# Fitting a minibinder to an Aspergillus AA1-like domain

A tyrosine stands out at this site on an AA1-like domain-containing protein from Aspergillus. It sits on a strand, offering a ring to pack against and a hydroxyl for hydrogen bonding, with glutamates, arginines and small residues elsewhere in the site.

Target sequence: MKFTACSLLLAASSALAAPALTARGGSLTLTDFTARASAQSRTSTISFTLEDAVNYPDDTPTNCQLIWGPNGGLPIENACENDQYLVRFANGRPSISGFTLELERVSGPVAQQGFVTINESDEYTCAYSQGVETCTHSVPIVVPV

Starting binder, a 74-residue minibinder: MSKEELLERLKKIYEEFYEIAKKENDEDLIEALEYFLERAKKYPENIEEFVEDFKEFVKQNFSNAKEIVKKYLQ

The two are predicted to dock like this:
């Protein structure tokens, strides 16, 4: 009679009752931030995981990637697996050792936009080995939105 | 050969391929050659690796690359 385990299965429908969010002043957190530039292919990539734990705590963190260079030749926009996030360069043609990203959440009750400028530092270090320049960010990047 | 001498020879090879790419108006090759030179200056401790990577790059992108490379690196 108390087989309300079905109500636990229906708890997945709690995503349907998302509250109207009025909170602002959150941040996006970027982790596992790695950039690579291949000398041979002239292809560069930036990869990271993106999360908003304040405004969207129930969302799965999303993987994002930007790719550019003559072999890819592509403008890099909307490169996250969760396509509610847009990521692009805010200025010109970047170097993996210095750039500004624009990050935007374009849907949901809380819309967000933020900019982050990344340059070589104690936290963002670059090295060259075997034809690839690799830069890694050693701590999470926090982007105010 | 010293690492400083390798860098100077790489600069000379760069200049030869730059002129070829410039004559062909190949902006992508010019940009790639500039990338190699700038990275060689940035990572002087890796100059031996850069020289090998540069040789492979020019071999793939320029028809007379082997002759030009031998002129400066042998």
């Amino acid at each position: 009679m108390k087989f309300t385990a079905c109500s636990l299965l229906l708890a997945a429908s709690s995503a349907l009752a998302a509250p109207a969010l009025t909170a602002r002043g959150g941040s996006l957190t970027l982790t596992d931030f790695t950039a690579r530039a291949s000398a041979q292919s002239r292809t560069s990539t930036i990869s990271f995981t993106l999360e908003d734990a304040v405004n969207y705590p129930d969302d799965t963190p999303t993987n994002c990637q930007l790719i550019w260079g003559p072999n890819g030749g592509l403008p890099i926009e909307n490169a996250c697996e969760n396509d509610q996030y847009l990521v692009r360069f805010a200025n010109g043609r970047p170097s993996i050792s210095g750039f500004t990203l624009e990050l935007e959440r374009v849907s949901g009750p809380v819309a967000q936009q933020g900019f982050v400028t990344i340059n070589e530092s104690d936290e963002y270090t670059c090295a060259y080995s075997q034809g690839v320049e690799t830069c890694t960010h050693s701590v999470p990047i926090v982007v105010p939105v | 050969m010293s690492k400083e001498e390798l860098l100077e020879r790489l600069k000379k090879i760069y200049e030869e391929f730059y002129e070829i790419a410039k004559k062909e108006n190949d902006e992508d090759l010019i940009e790639a050659l500039e990338y190699f030179l700038e990275r060689a200056k940035k990572y002087p401790e890796n100059i031996e690796e850069f020289v090998e990577d540069f040789k492979e790059f020019v071999k793939q992108n320029f028809s007379n690359a082997k002759e030009i490379v031998k002129k400066y690196l042998q």

All structures here are predicted, and the binding outcomes are computed from them rather than measured. The binder meets the target through helix 2, helix 3 and the loop between them. Each mutant is built on the current lead, initially the starting design, and compared with it.

## R39M

Binder R39, on helix 2, forms a salt bridge with target E133. As a result of R39M, predicted affinity is neither gained nor lost, so the lead stands. Methionine packs against E133, while binder E31 gains contacts with target P70 and N71, and binder E56 leaves target Q40. The new contacts may offset the lost ones.

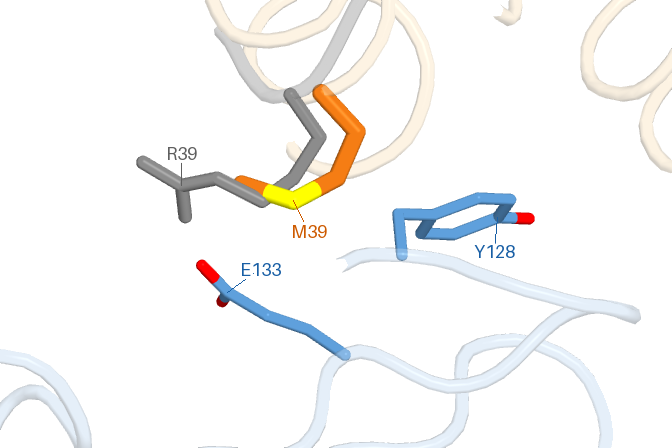
R39M beside target Y128 and E133, with the old side chain gray, the new one orange and target residues blue. Here and below, any dashes link polar atoms that lie close in one sampled model; only those that persist from model to model count as bonds in the text.

## E56R

On helix 3, binder E56 rests against target Q40. For predicted binding, E56R is neutral. Arginine only grazes Q40, so the original contact probably contributes little.

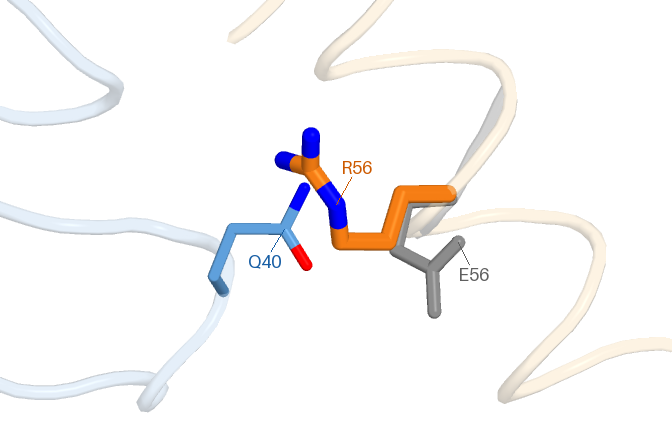
E56R with target Q40.

## F57L

Binder F57, also on helix 3, lightly brushes target A39, Q40 and R42. The F57L mutant is predicted to be affinity-neutral. Leucine keeps only faint contact with R42, while binder D28 gains a hydrogen bond to target N71 and binder Y35 packs on target A37. The ring seems dispensable in this design.

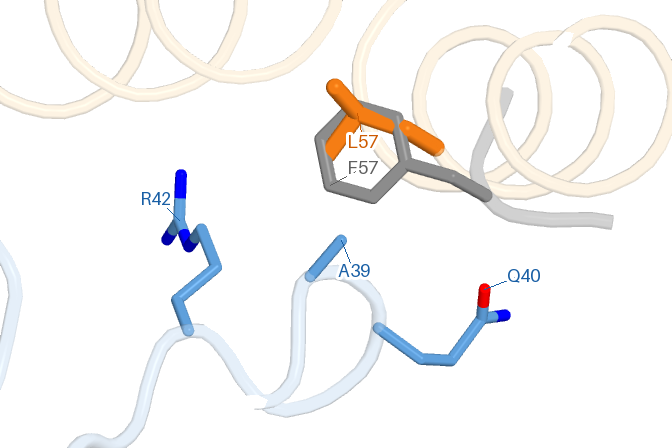
F57L with target A39, Q40 and R42.

## Y43W

From the connecting loop, binder Y43 packs against target C126, A127, Y128 and E133, and hydrogen-bonds to E133. Carrying Y43W, the binder is expected to attach less firmly, and the mutation is dropped. No reliable pose emerges, so the reason is conjecture: tryptophan is bulkier and lacks tyrosine's hydroxyl.

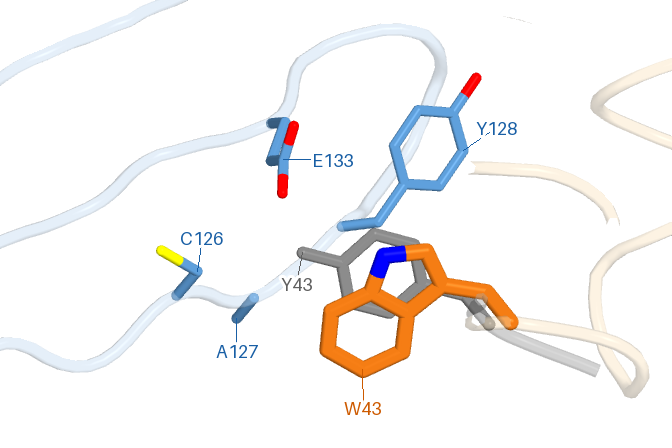
Y43W with target C126, A127, Y128 and E133.

## D53N

Binder D53, on helix 3, hydrogen-bonds to target Y128 and the backbone of target G131, and through its own backbone to target Q40. Following D53N, predicted binding is reduced. Asparagine scarcely reaches Y128 and G131, and binder E56 loses Q40. Since the shape hardly changes, the charged carboxylate, a stronger hydrogen-bond acceptor, may be what matters.

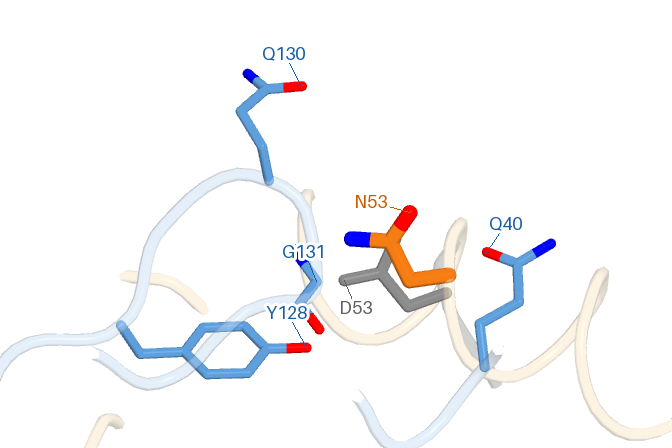
D53N with target Q40, Y128, Q130 and G131.

## F50I

Binder F50 packs against target Y128 from helix 3. Compared with the current lead, F50I is predicted to bind better, and it becomes the new lead. Isoleucine still meets Y128. Binder R39 now packs there too, and binder D28 reaches target P70, though binder E56 loses target Q40. A smaller hydrophobic side chain may let its neighbors settle around the tyrosine.

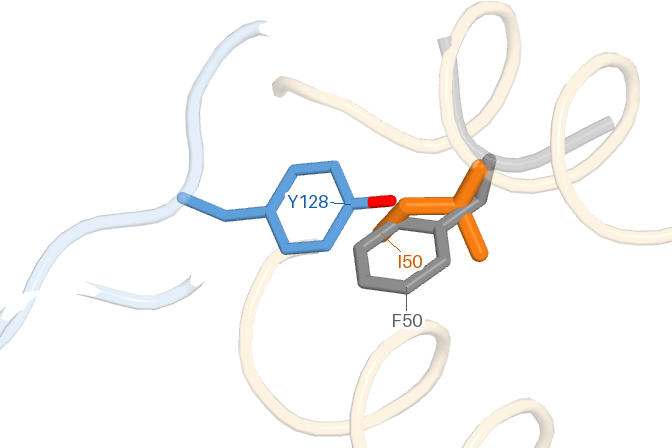
F50I with target Y128.

## E31K

Binder E31, on helix 2, makes a salt bridge with target R93. With E31K, predicted affinity neither rises nor falls. Lysine packs on target P70, which binder D28 no longer does. Tolerance of a reversed charge suggests that this salt bridge adds little.

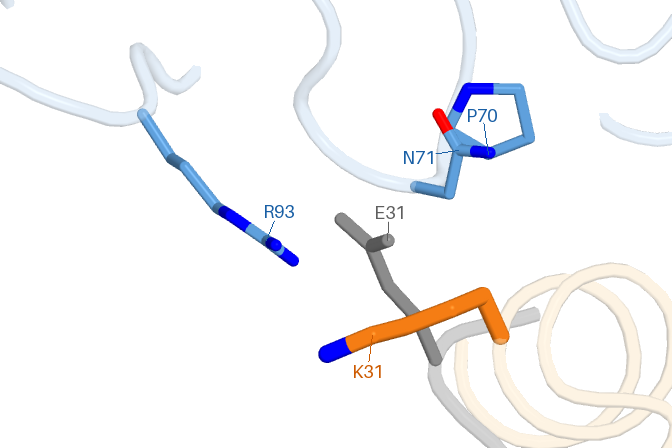
E31K with target P70, N71 and R93.

## D28E

One helical turn away, binder D28 packs on target P70 and pairs with target R93. D28E is neutral for modelled binding. The longer glutamate gives up both contacts and lies against target N71, so this loop apparently accepts more than one arrangement.

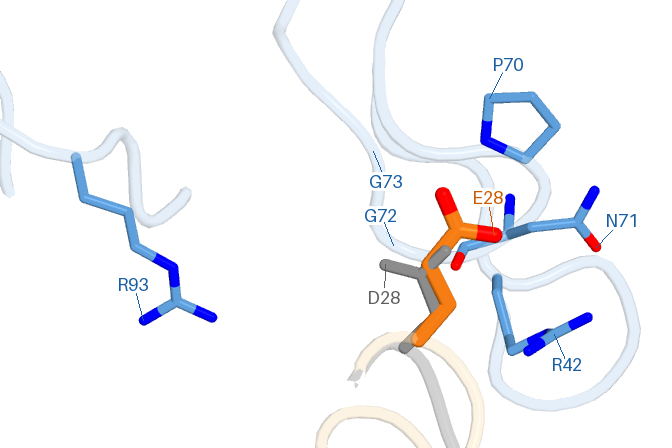
D28E with target R42, P70, N71, G72, G73 and R93.

## F36R

Binder F36, on helix 2, covers target A39. The prediction classes F36R as affinity-neutral. Arginine hydrogen-bonds to the backbone of A39, while the binder loses its contacts from D28 to target P70, E31 to target R93 and D53 to target Y128. The contacts do not explain why these losses cost so little.

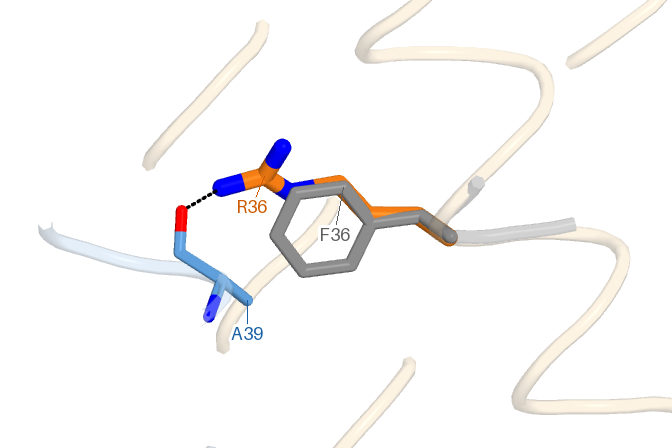
F36R with target A39.

## D53T

In the current lead, binder D53 hydrogen-bonds to target Y128. With D53T, the binder is predicted to hold less firmly. Threonine packs on target Q40 instead. Binder N46 loses its hydrogen bond to the Y128 backbone, although binder E49 gains contacts with target Q130 and G131. Both replacements of D53 remove the carboxylate, a plausible common cause. The bond to Y128 alone is unlikely to explain it, since F36R loses that too.

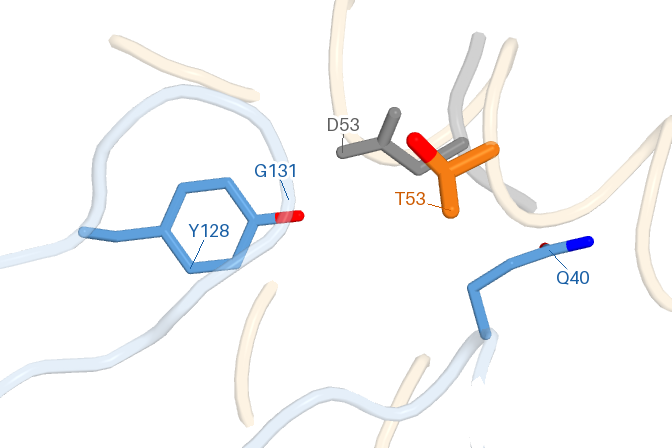
D53T with target Q40, Y128 and G131.

## E56K

Binder E56 now only grazes target Q40. After E56K, predicted binding is essentially unaltered. Lysine's contact is just as faint. Together with E56R, this suggests that charge matters little here.

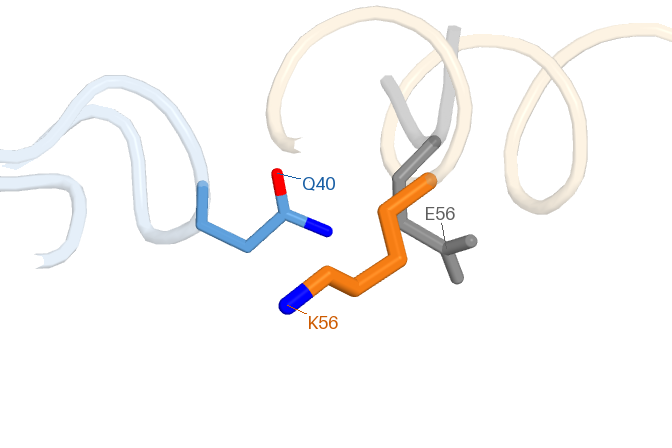
E56K with target Q40.

## A32V

Binder A32, on helix 2, makes marginal contact with target R42. Against the current lead, A32V is equivalent in computed binding. Valine packs on target A39 and R42, so there seems to be room for it, though the added contact brings no clear benefit.

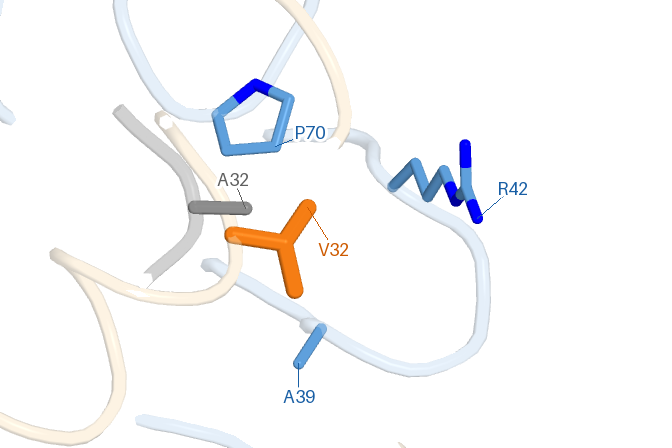
A32V with target A39, R42 and P70.

## D28N

Binder D28 retains its packing on target P70 and its salt bridge with target R93. D28N brings neither gain nor loss of predicted affinity. Asparagine lies against target N71, as glutamate does, suggesting that neither the charge nor the original contacts are essential.

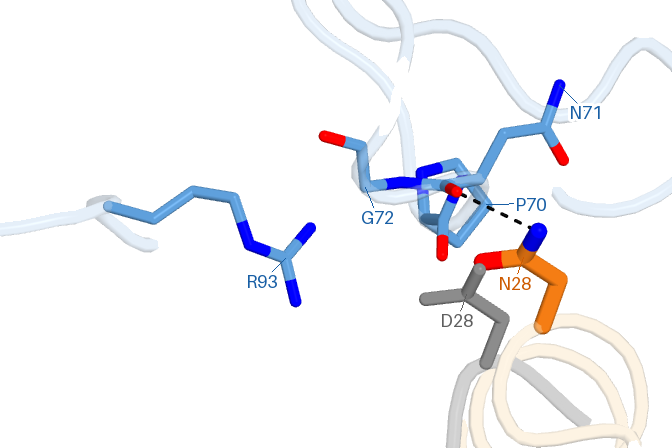
D28N with target P70, N71, G72 and R93.

## Y43I

Binder Y43 lies against target C126, A127, Y128 and E133, with a hydrogen bond to the glutamate. For predicted binding, Y43I is severely detrimental. Again, the model cannot place the binder with confidence. Isoleucine lacks both ring and hydroxyl, and since tryptophan also falls short, the site probably needs tyrosine's particular shape, its hydrogen bonding, or both.

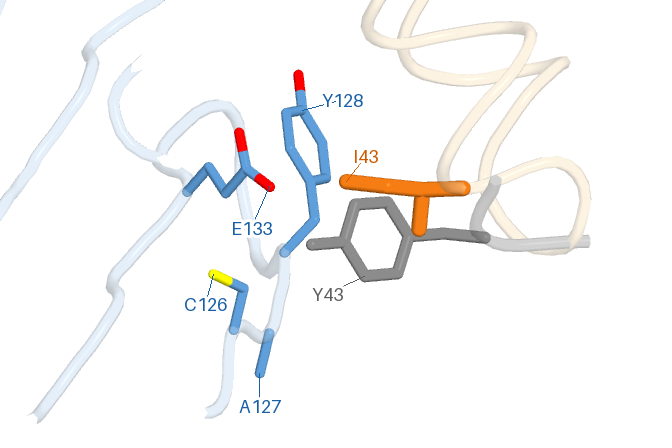
Y43I with target C126, A127, Y128 and E133.

## E31V

This mutation replaces binder E31, the salt-bridge partner of target R93, with a small hydrophobic residue. E31V falls in the affinity-neutral class by prediction. Valine just brushes target P70, while hydrogen bonds appear from binder D28 to target N71 and from binder Q60 to target Q40. As with lysine, the salt bridge seems expendable.

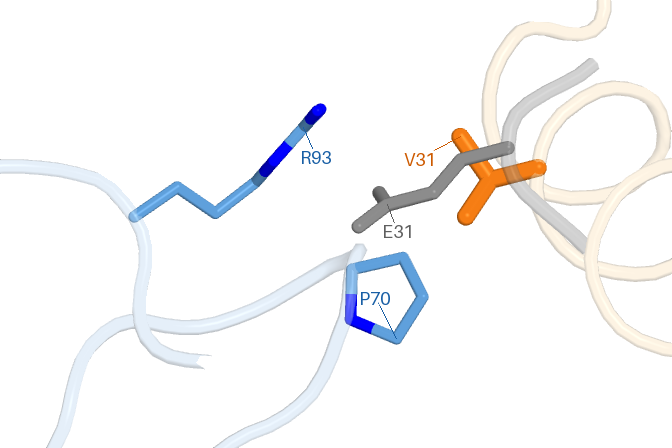
E31V with target P70 and R93.

## R39M with I50 in place

In the current lead, binder R39 packs on target Y128 and E133 and forms a salt bridge with the latter. Carrying R39M, this binder is predicted to attach more firmly, and it takes over as lead. Methionine keeps both packing contacts, and binder D28 gains a salt bridge with target R42.

The same mutation is neutral in the starting design, which differs only in having F50. Isoleucine there may give methionine's flexible, nonpolar chain access to Y128. A mutation's value can depend on its neighbors.

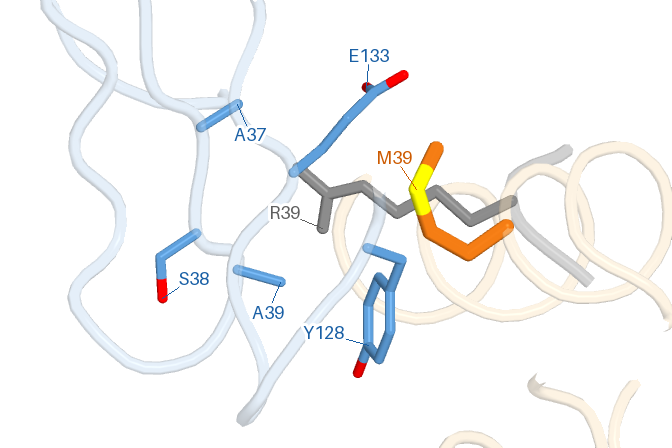
R39M with target A37, S38, A39, Y128 and E133.

## K42P

At the end of helix 2, binder K42 forms salt bridges with target E120 and E133. Following K42P, predicted binding is greatly reduced. Proline makes no consistent contact with the target. It removes the positive charge and may also distort the backbone just before binder Y43, and this mutant cannot separate those effects.

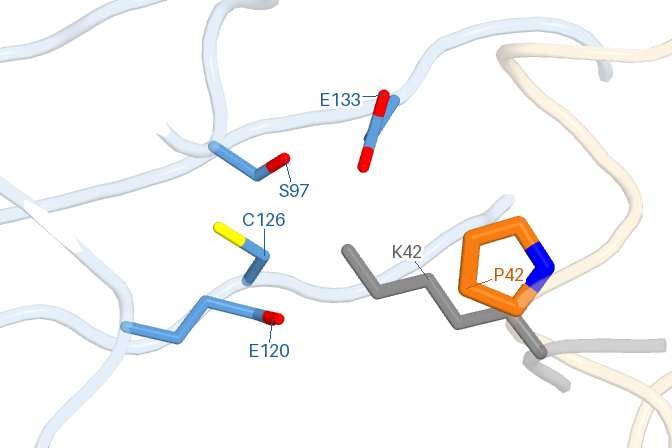
K42P with target S97, E120, C126 and E133.

## Y35F

Binder Y35, on helix 2, packs on target A37, A39 and Y128 and hydrogen-bonds to the backbones of target A37 and E133. Relative to the current lead, Y35F is better in predicted binding and is carried forward.

Phenylalanine keeps the packing and extends it to target G131, V132 and E133. Binder D53 gains packing on target Q130, and binder F57 on target A39. Contacts from binder D28 to target R42, binder N46 to target Y128 and binder E49 to target S129 disappear. Without the hydroxyl, the ring may sit more snugly and avoid the cost of burying a polar group.

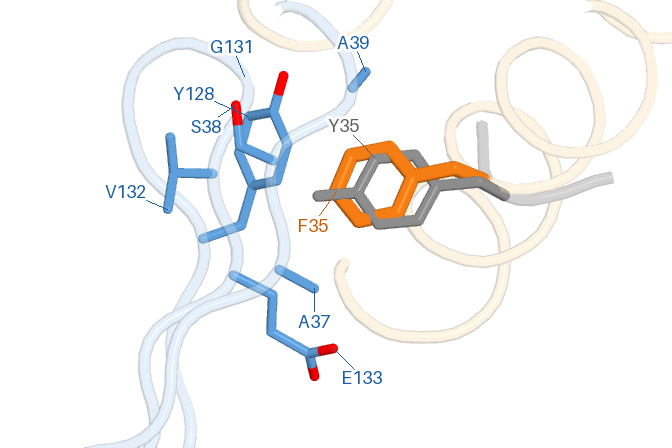
Y35F with target A37, S38, A39, Y128, G131, V132 and E133.

## A32F

Binder A32 now lightly touches target A39. As a result of A32F, predicted affinity falls, and the mutation is set aside. The ring packs on target S38, A39, R42 and T43. Binder D53 gains target G131 and binder F57 gains target R42, but binder F35 loses target V132. Valine is tolerated here in an earlier lead, so the larger ring may wedge helix 2 out of position despite adding contacts.

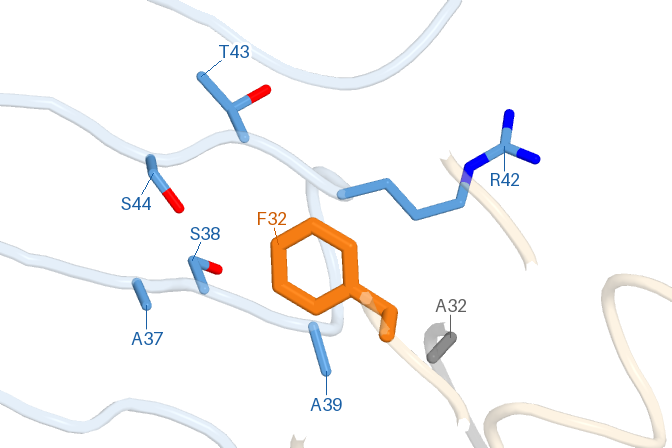
A32F with target A37, S38, A39, R42, T43 and S44.

## The resulting design

The best design combines F50I, R39M and Y35F. It is predicted to bind far better than the start, with a confidently modelled interface.

Final sequence: MSKEELLERLKKIYEEFYEIAKKENDEDLIEALEFFLEMAKKYPENIEEIVEDFKEFVKQNFSNAKEIVKKYLQ

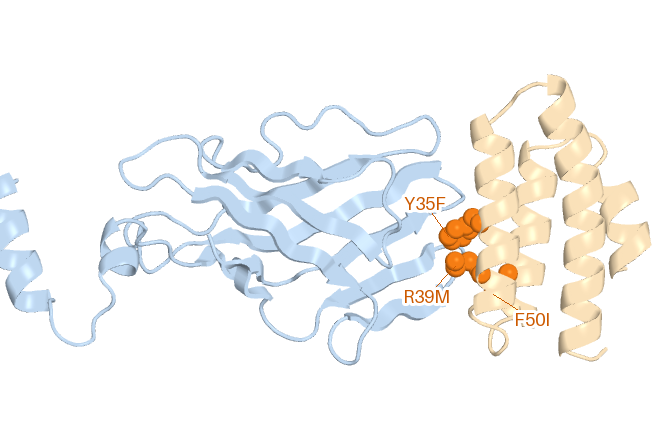
The whole final complex, with the target pale blue, the binder pale orange and side chains that differ from the start as orange spheres.

## What this target wants from a binder

The predictions favor close, largely nonpolar packing around target Y128. On the binder, that means phenylalanine at 35, a smaller hydrophobic residue such as isoleucine at 50 and, alongside that isoleucine, methionine at 39. They also favor keeping binder Y43 against target C126, A127, Y128 and E133, and binder D53 hydrogen-bonded to target Y128 and the G131 backbone. Binder K42 complements target E120 and E133, although only proline is tested in its place.

Binder positions 28, 31, 36, 56 and 57 accept the replacements tried with little predicted change, and position 32 accepts alanine or valine. The predictions argue against a bulky ring at 32, proline at 42, tryptophan or isoleucine at 43, and asparagine or threonine at 53.